# Mutating a nanobody against Shewanella thioester dehydrase

The target is thioester dehydrase from Shewanella: MTKSQLPHVLEHQSDACSASWRLQIAADHPAFAGHFPDHPILPGVVQLDWAVRMGCQQFGYPLAIAQIEVLKFQQLIVPNTQVTLTIKHDVAKQKLQFSLTDGERRFASGRIAFGTEANP

The starting nanobody, numbered sequentially, is: EVQLVESGGGLVQPGGSLRLSCAASGSASYIFDMAWYRQAPGKGRELVAGIINGIGPGYADSVKGRFTISRDNAKNTLYLQMNSLRPEDTAVYYCAFEVLNIGPLEGYYYWGQGTLVTVSS

Predicted structure:
Amino acid sequence: MTKSQLPHVLEHQSDACSASWRLQIAADHPAFAGHFPDHPILPGVVQLDWAVRMGCQQFGYPLAIAQIEVLKFQQLIVPNTQVTLTIKHDVAKQKLQFSLTDGERRFASGRIAFGTEANP
Amino acid sequence: EVQLVESGGGLVQPGGSLRLSCAASGSASYIFDMAWYRQAPGKGRELVAGIINGIGPGYADSVKGRFTISRDNAKNTLYLQMNSLRPEDTAVYYCAFEVLNIGPLEGYYYWGQGTLVTVSS
Repeated sequence: MTKSQLPHVLEHQSDACSASWRLQIAADHPAFAGHFPDHPILPGVVQLDWAVRMGCQQFGYPLAIAQIEVLKFQQLIVPNTQVTLTIKHDVAKQKLQFSLTDGERRFASGRIAFGTEANP
Repeated sequence: EVQLVESGGGLVQPGGSLRLSCAASGSASYIFDMAWYRQAPGKGRELVAGIINGIGPGYADSVKGRFTISRDNAKNTLYLQMNSLRPEDTAVYYCAFEVLNIGPLEGYYYWGQGTLVTVSS
């Protein structure tokens, strides 16, 4: 599995503790190759990789992930889908909560933890 | 590291049934996909059935209604029940798991060595 190409970003907004990106999941994205020829489905590991990379870049964390918590996939993402990645930064616990949605449709969610922290 | 071992292949007459097993051992932080593939002589490897991101099952059109994928989480075993077998189902069948290990944050596909299914009268 190669390091996945980041998706095309249509819109991006952020504030001190949150960020969102509207993503276009192009049908020719390399992640669909081999997954699966007659039933292209965006791999869950790619969805997670995007959330981690984009969240870490946004909030200044190294790509040294200790754990992914409460990882859930609820609906499959197929080619030509637009999805919103939303990340909320819990500064005190040093965790990033992510979700992939389109309006009321929920595709995936999870929480990214960085190292072992003694929480104040 | 995950290790996958397939079993249950063999010679069967057209119309017969076989049940393939894929026993998984080792460790991974997360398992994303569990699937069966097959490769007939002179052809590429094709997806037969899968449980993708814990969602499924899904099947190739050529096997719908005849094959059933299932799993036993307690035994870490993936199954493929193959009914109404046809000569064109002859292939080496592989199971594959896509997993993630924390650290490099890279997904990996692990493959078994394969089990041969021959459908012939």

Every structure and outcome here is computed, and none comes from a binding measurement.

## G58I+L105F

In the binder, Gly58 of CDR2 has no steady contact, while Leu105 of CDR3 rests on target Val52. Together, the mutations improve predicted affinity, and this mutant becomes the parent sequence.

Ile58 now meets target Phe36, and Phe105 spans Leu48 and Val52 on a target helix. Both larger side chains probably bury more hydrophobic surface, though their contributions cannot be separated.

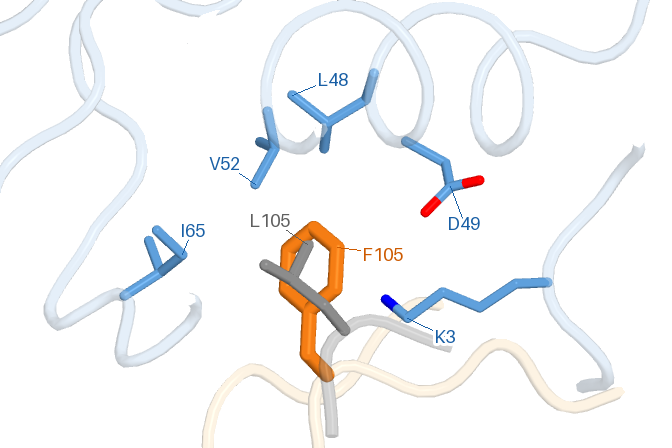
L105F near target Leu48, Asp49, Val52 and Ile65, with the old side chain gray, the new one orange and target residues blue. These views use one predicted model apiece and draw its polar contacts as dashes; the text goes by what most predictions agree on, which may be fewer bonds.

## I55H

Binder Ile55, in CDR2, lies along the target loop from Phe73 to Leu76. The I55H mutant is predicted to engage the target less strongly than the parent sequence, and is dropped.

Histidine hydrogen-bonds to the backbone of target Phe73 and Gln74 but loses Gln75. The new bonds may not repay the cost of stripping water from a polar ring.

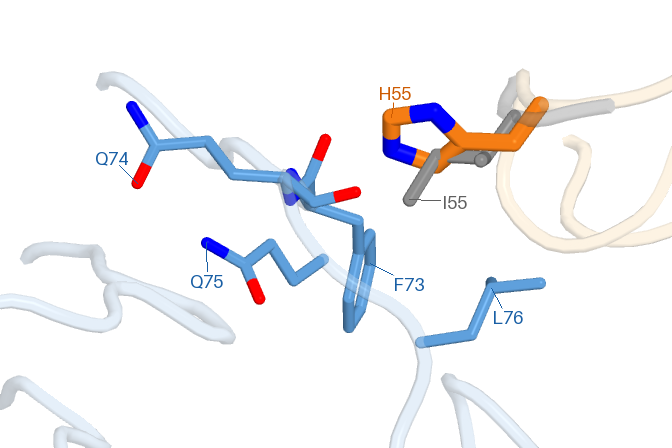
I55H beside target Phe73, Gln74, Gln75 and Leu76.

## I55P

The same isoleucine, covering target Phe73 to Leu76, now becomes proline. The predicted affinity trails that of the parent sequence by a wide margin, so Ile55 stays.

Proline keeps target Gln74 to Leu76 but misses Phe73. Its short reach, or its constraint on the CDR2 backbone, could be responsible.

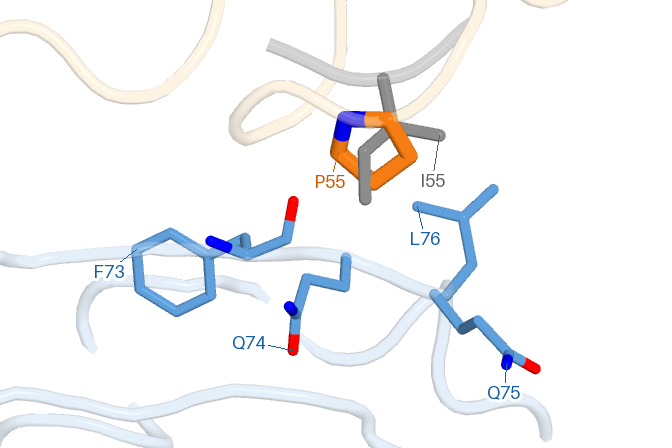
I55P beside target Phe73, Gln74, Gln75 and Leu76.

## M34T+E106S

Binder Met34 in CDR1 makes no lasting contact, and Glu106 in CDR3 only grazes target Met1. Modelled engagement improves relative to the parent sequence, and both mutations are carried forward.

Thr34 stays off the target, and Ser106 merely brushes target Val45. Elsewhere, binder Ile52 gains target Ile41, binder Leu100 gains Leu48, and binder Tyr30 trades Ile68 for Phe73. The mutated residues' own contacts do not explain the gain, which may be indirect.

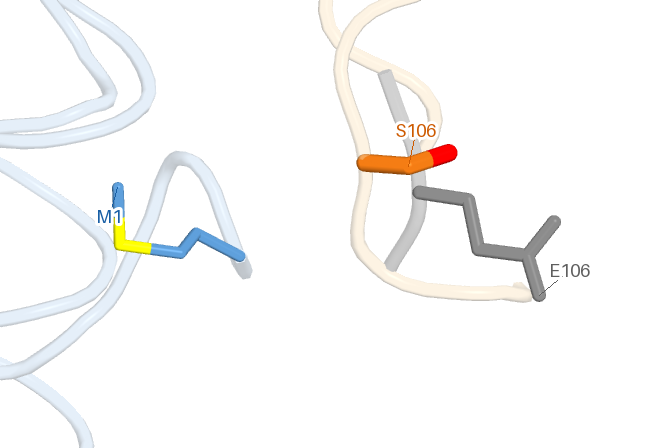
E106S near target Met1.

## I52V+G103R

Binder Ile52 in CDR2 sits against target Phe36, Ile41 and Leu76, while Gly103 in CDR3 has no steady partner. Built from the parent sequence, this mutant is the weaker predicted binder and is set aside.

Val52 keeps the same partners, and Arg103 hardly reaches target Ala66. Binder Leu100 loses target Leu48, and binder Tyr30 returns to Ile68. Valine may fill its space less well, or replacing glycine may disturb CDR3.

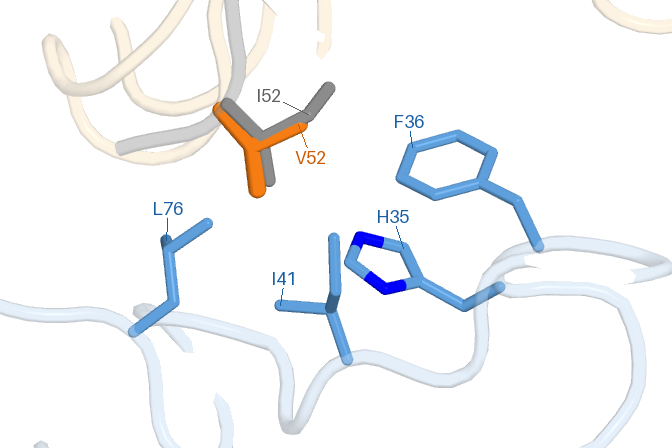
I52V among target His35, Phe36, Ile41 and Leu76.

## F32Y+I52N

Binder Phe32 in CDR1 covers target Gly44, Val45, Leu71 and Phe73, and binder Ile52 contacts Phe36, Ile41 and Leu76. The pair of mutations greatly weakens predicted affinity and is not kept.

No reliable bound arrangement emerges, so new contacts cannot be read. Each mutation brings a polar group to a largely nonpolar patch, and either could be costly.

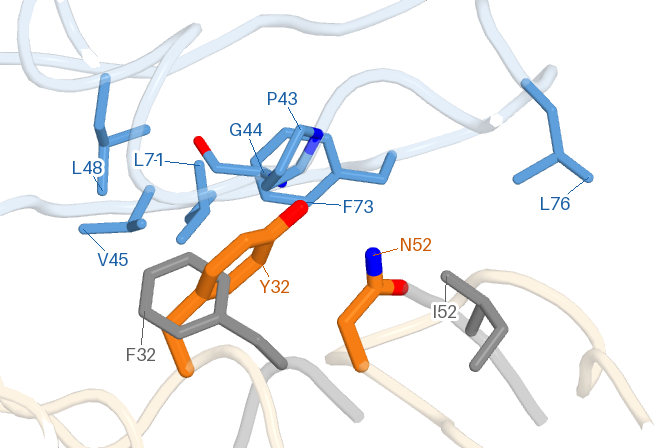
F32Y+I52N with target Gly44, Val45, Leu71, Phe73 and Leu76.

## F32W+I58L+F105M+Y109D

Binder Phe32 occupies the patch around target Val45, and binder Ile58 touches Phe36 and Ile41. In CDR3, Phe105 meets target Leu48, Asp49, Val52 and Ile68, while Tyr109 skims target His35. The mutant is predicted to engage far less strongly than the parent sequence, which stands.

Its placement on the target is uncertain. Tryptophan may be too bulky at position 32, but any of the four mutations could contribute.

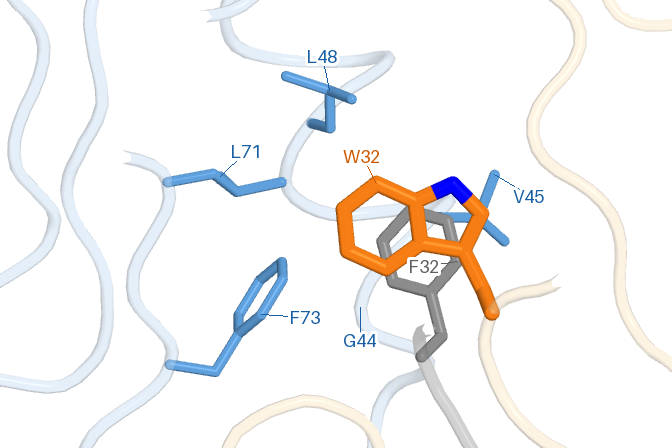
F32W with target Gly44, Val45, Leu48, Leu71 and Phe73.

## Y30S+N53Q+E98W+G107E

Binder Tyr30 in CDR1 leans on target Leu71 and Phe73. Asn53 in CDR2 hydrogen-bonds to the target Gly44 backbone and touches Phe73, while Glu98 and Gly107 in CDR3 graze target Val45. The computed affinity falls far below that of the parent sequence, and the set is discarded.

The binder shifts, with Trp98 against target His35, Phe36, Pro43 and Val45, and Glu107 brushing the target's N-terminus. Ser30 loses contact, and Gln53 keeps Phe73 without the hydrogen bond. The large tryptophan may win its contacts by displacing better ones.

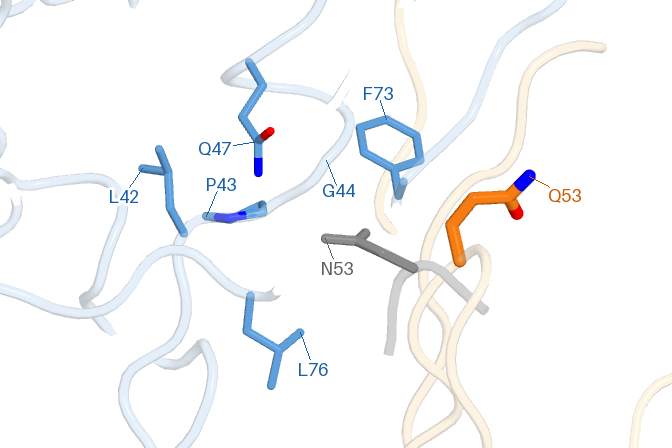
N53Q near target Pro43, Gly44, Phe73 and Leu76.

## F32Y+I52N+I58A+G107T

Binder Phe32 covers the target Val45 patch, which binder Gly107 just reaches, while binder Ile52 and Ile58 share target Phe36 and Ile41. Predicted engagement is sharply reduced, leaving the parent sequence in place.

No dependable binding geometry is found. F32Y+I52N already behaves this way alone, so this mutant says little about I58A or G107T.

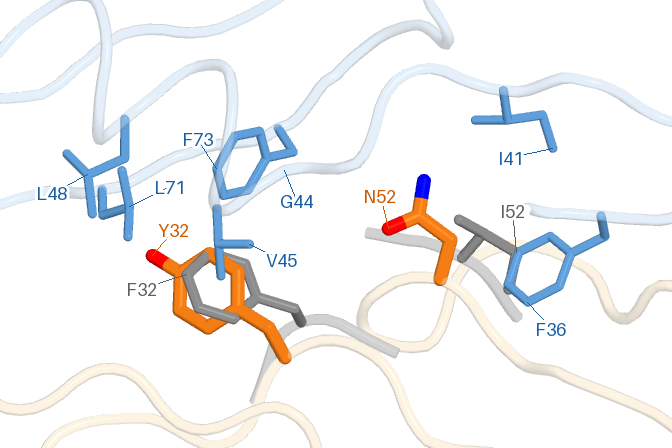
F32Y+I52N with target Phe36, Ile41, Val45 and Phe73.

## N53L+I55T

Binder Asn53 bonds to the target Gly44 backbone, and its neighbour Ile55 lines target Phe73 to Leu76. Compared with the parent sequence, this mutant is much the weaker predicted binder, and neither mutation is kept.

The binder moves. Leu53 still touches target Phe73, but its side chain cannot hydrogen-bond, and Thr55 retains only target Leu76. This surface seems to prefer the original arrangement, polar at 53 and nonpolar at 55.

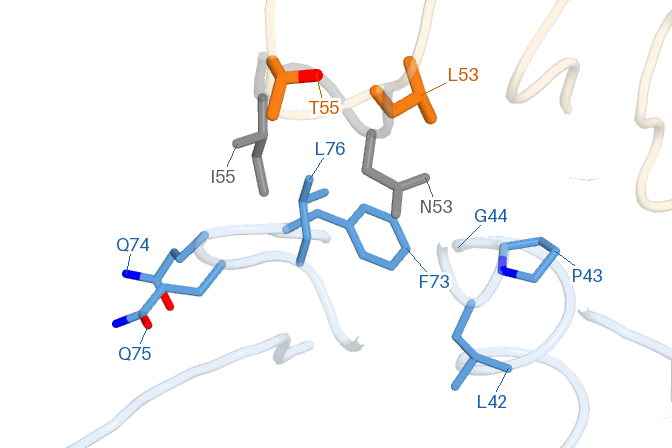
N53L+I55T beside target Gly44 and Phe73 to Leu76.

## L100I+F105M

In CDR3, Leu100 and Phe105 share target Leu48, and the ring also reaches Asp49, Val52 and Ile68. These mutations weaken predicted affinity and are dropped.

Ile100 only skims target Val45 and Leu48, while Met105 contacts target Leu48 and Ile65. A side chain that branches earlier at 100, or a flexible one at 105, may cover the helix less snugly.

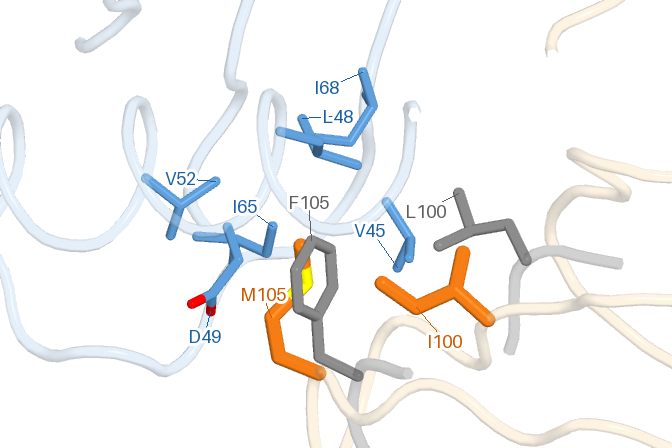
L100I+F105M near target Val45, Leu48, Val52 and Ile65.

## F32I+P57T+I102V+Y109W

Binder Phe32 contacts target Gly44, Val45, Leu71 and Phe73, while Pro57 in CDR2 has no steady partner. In CDR3, Ile102 grazes target Ile65 and Tyr109 grazes target His35. The mutant is predicted to engage more strongly than the parent sequence, and replaces it.

Ile32 keeps all its predecessor's partners except Leu71, Val102 settles on Ile65, and neither Thr57 nor Trp109 makes steady contact. Binder Tyr30 regains its hydrogen bond to the target Ile68 backbone. Smaller hydrophobic residues may let the loops seat better, but no single mutation can take the credit.

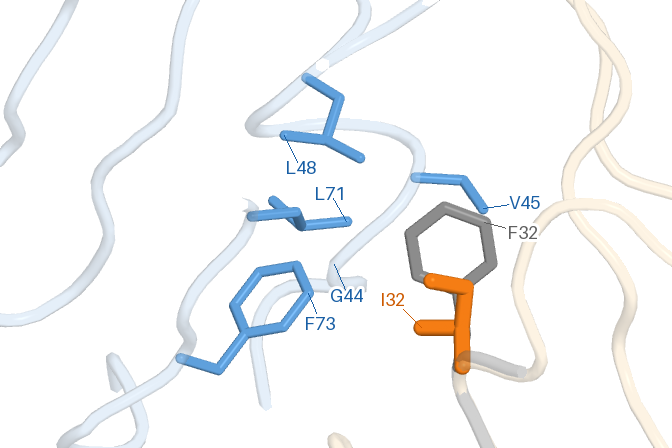
F32I with target Gly44, Val45, Leu48, Leu71 and Phe73.

## I32F+N53D+V102I+F105L

Binder Ile32 touches target Gly44, Val45 and Phe73, and binder Asn53 touches Phe73 and Leu76. In CDR3, Val102 and Phe105 share target Ile65, with the ring also covering the helix. The predicted affinity roughly equals that of the parent sequence, which is retained.

Phe32 regains target Leu71 and Ile102 keeps Ile65, but Asp53 scarcely reaches Phe73 and Leu105 holds only target Leu48 and Asp49. Gains and losses may cancel, so no individual mutation is shown to be neutral.

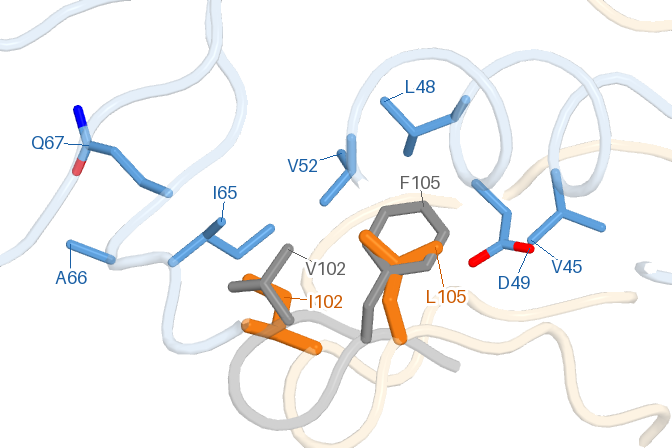
V102I+F105L near target Leu48, Asp49, Val52 and Ile65.

## G107S

Binder Gly107, in CDR3, lies at the edge of target Val45. With serine there, modelled engagement improves, and G107S joins the parent sequence.

Ser107 rests against Val45, although binder Phe105 loses target Ile68. A small side chain probably fills a gap, and may also steady the loop.

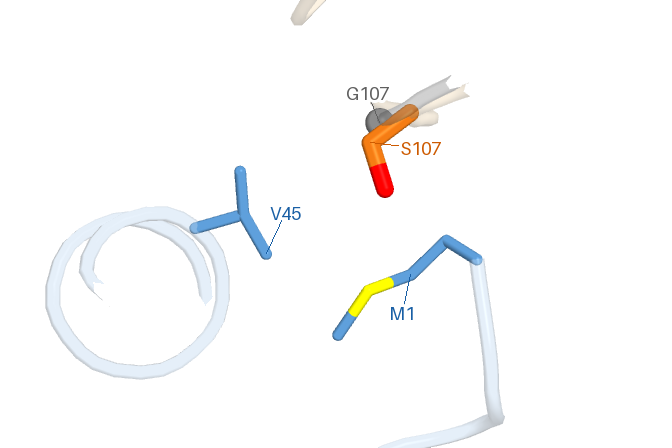
G107S near target Met1 and Val45.

## D33Y+L100V+F105Y+S107A

Binder Asp33 in CDR1 hydrogen-bonds to target His35. In CDR3, Leu100 and Ser107 touch target Val45, and Phe105 covers target Leu48, Asp49, Val52 and Ile65. This mutant is a far weaker predicted binder than the parent sequence and is rejected.

The binder shifts and Tyr33 makes no steady contact. Val100 moves to target Leu48, Ala107 keeps Val45, and Tyr105 bonds to Asp49 but leaves Leu48. Binder Ile52 also loses target Phe36 and Ile41. Removing the Asp33 anchor may unseat neighbouring contacts, though the other mutations could too.

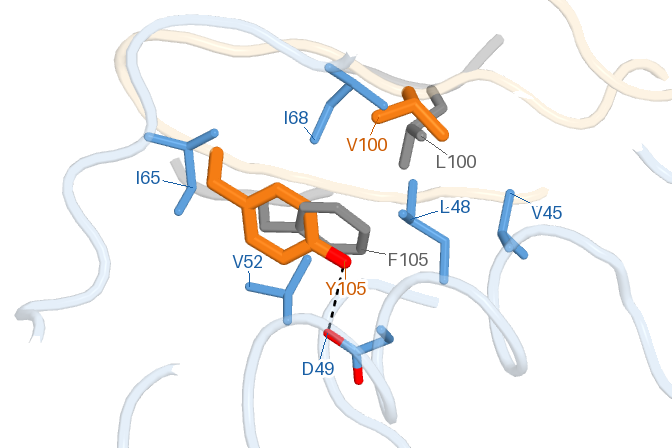
L100V+F105Y near target Val45, Leu48, Asp49 and Val52.

## Y30S

Binder Tyr30 lies against target Ile68 and hydrogen-bonds to its backbone. Y30S weakens predicted affinity, so tyrosine stays.

Serine makes no steady contact, and binder Ile32 loses target Gly44. The ring's reach probably matters beyond the hydrogen bond, since M34T+E106S fares well with Tyr30 lying on other target residues.

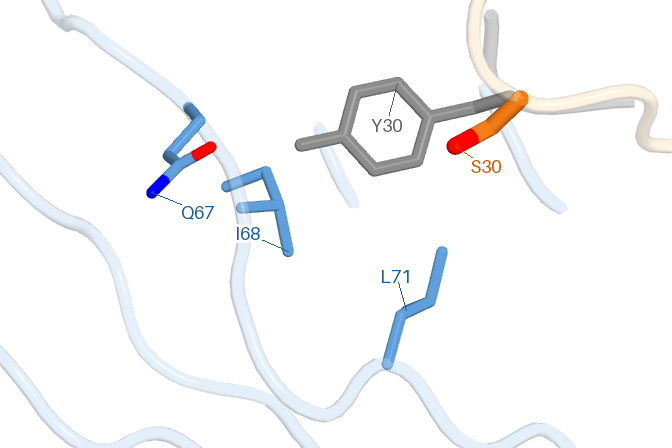
Y30S near target Gln67, Ile68 and Leu71.

## What this target wants from a binder

The best design carries F32I+M34T+P57T+G58I+I102V+L105F+E106S+G107S+Y109W. It has a confidently modelled interface and is predicted to bind far better than the starting nanobody.

Its sequence is: EVQLVESGGGLVQPGGSLRLSCAASGSASYIIDTAWYRQAPGKGRELVAGIINGIGTIYADSVKGRFTISRDNAKNTLYLQMNSLRPEDTAVYYCAFEVLNVGPFSSYWYWGQGTLVTVSS

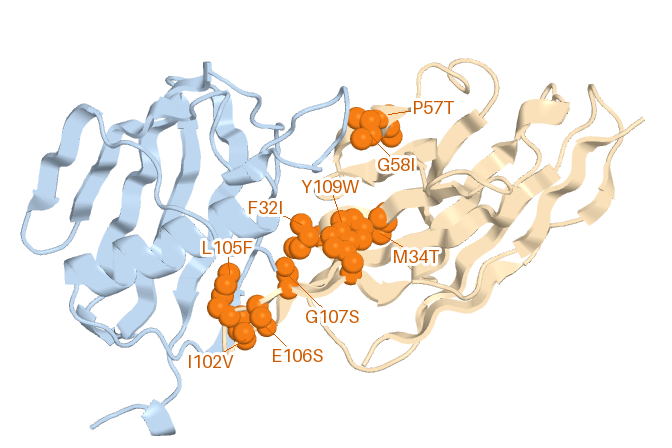
The final complex, with the target pale blue, the binder pale orange and side chains that differ from the start as orange spheres.

The predictions favor broad hydrophobic coverage. In CDR2, Ile52 and Ile58 share target Phe36, and Ile55 lines target Phe73 to Leu76. Binder position 32 accepts isoleucine or phenylalanine against target Val45 and Phe73. In CDR3, Leu100, Phe105 and a small Ser107 cover the target helix from Val45 to Val52, with Val102 on Ile65.

Hydrogen bonds complete the favored interface, from binder Tyr30 and Asn53 to the backbone of target Ile68 and Gly44, and from binder Asp33 to target His35. Single mutations give the clearest support for binder Tyr30, Ile55 and Ser107.

The predictions disfavor serine at binder position 30 and histidine or proline at 55. Less certainly, because the mutations come in groups, they discourage tyrosine or tryptophan at 32, a polar residue at 52, leucine or glutamine at 53, and large aromatics at 33 or 98.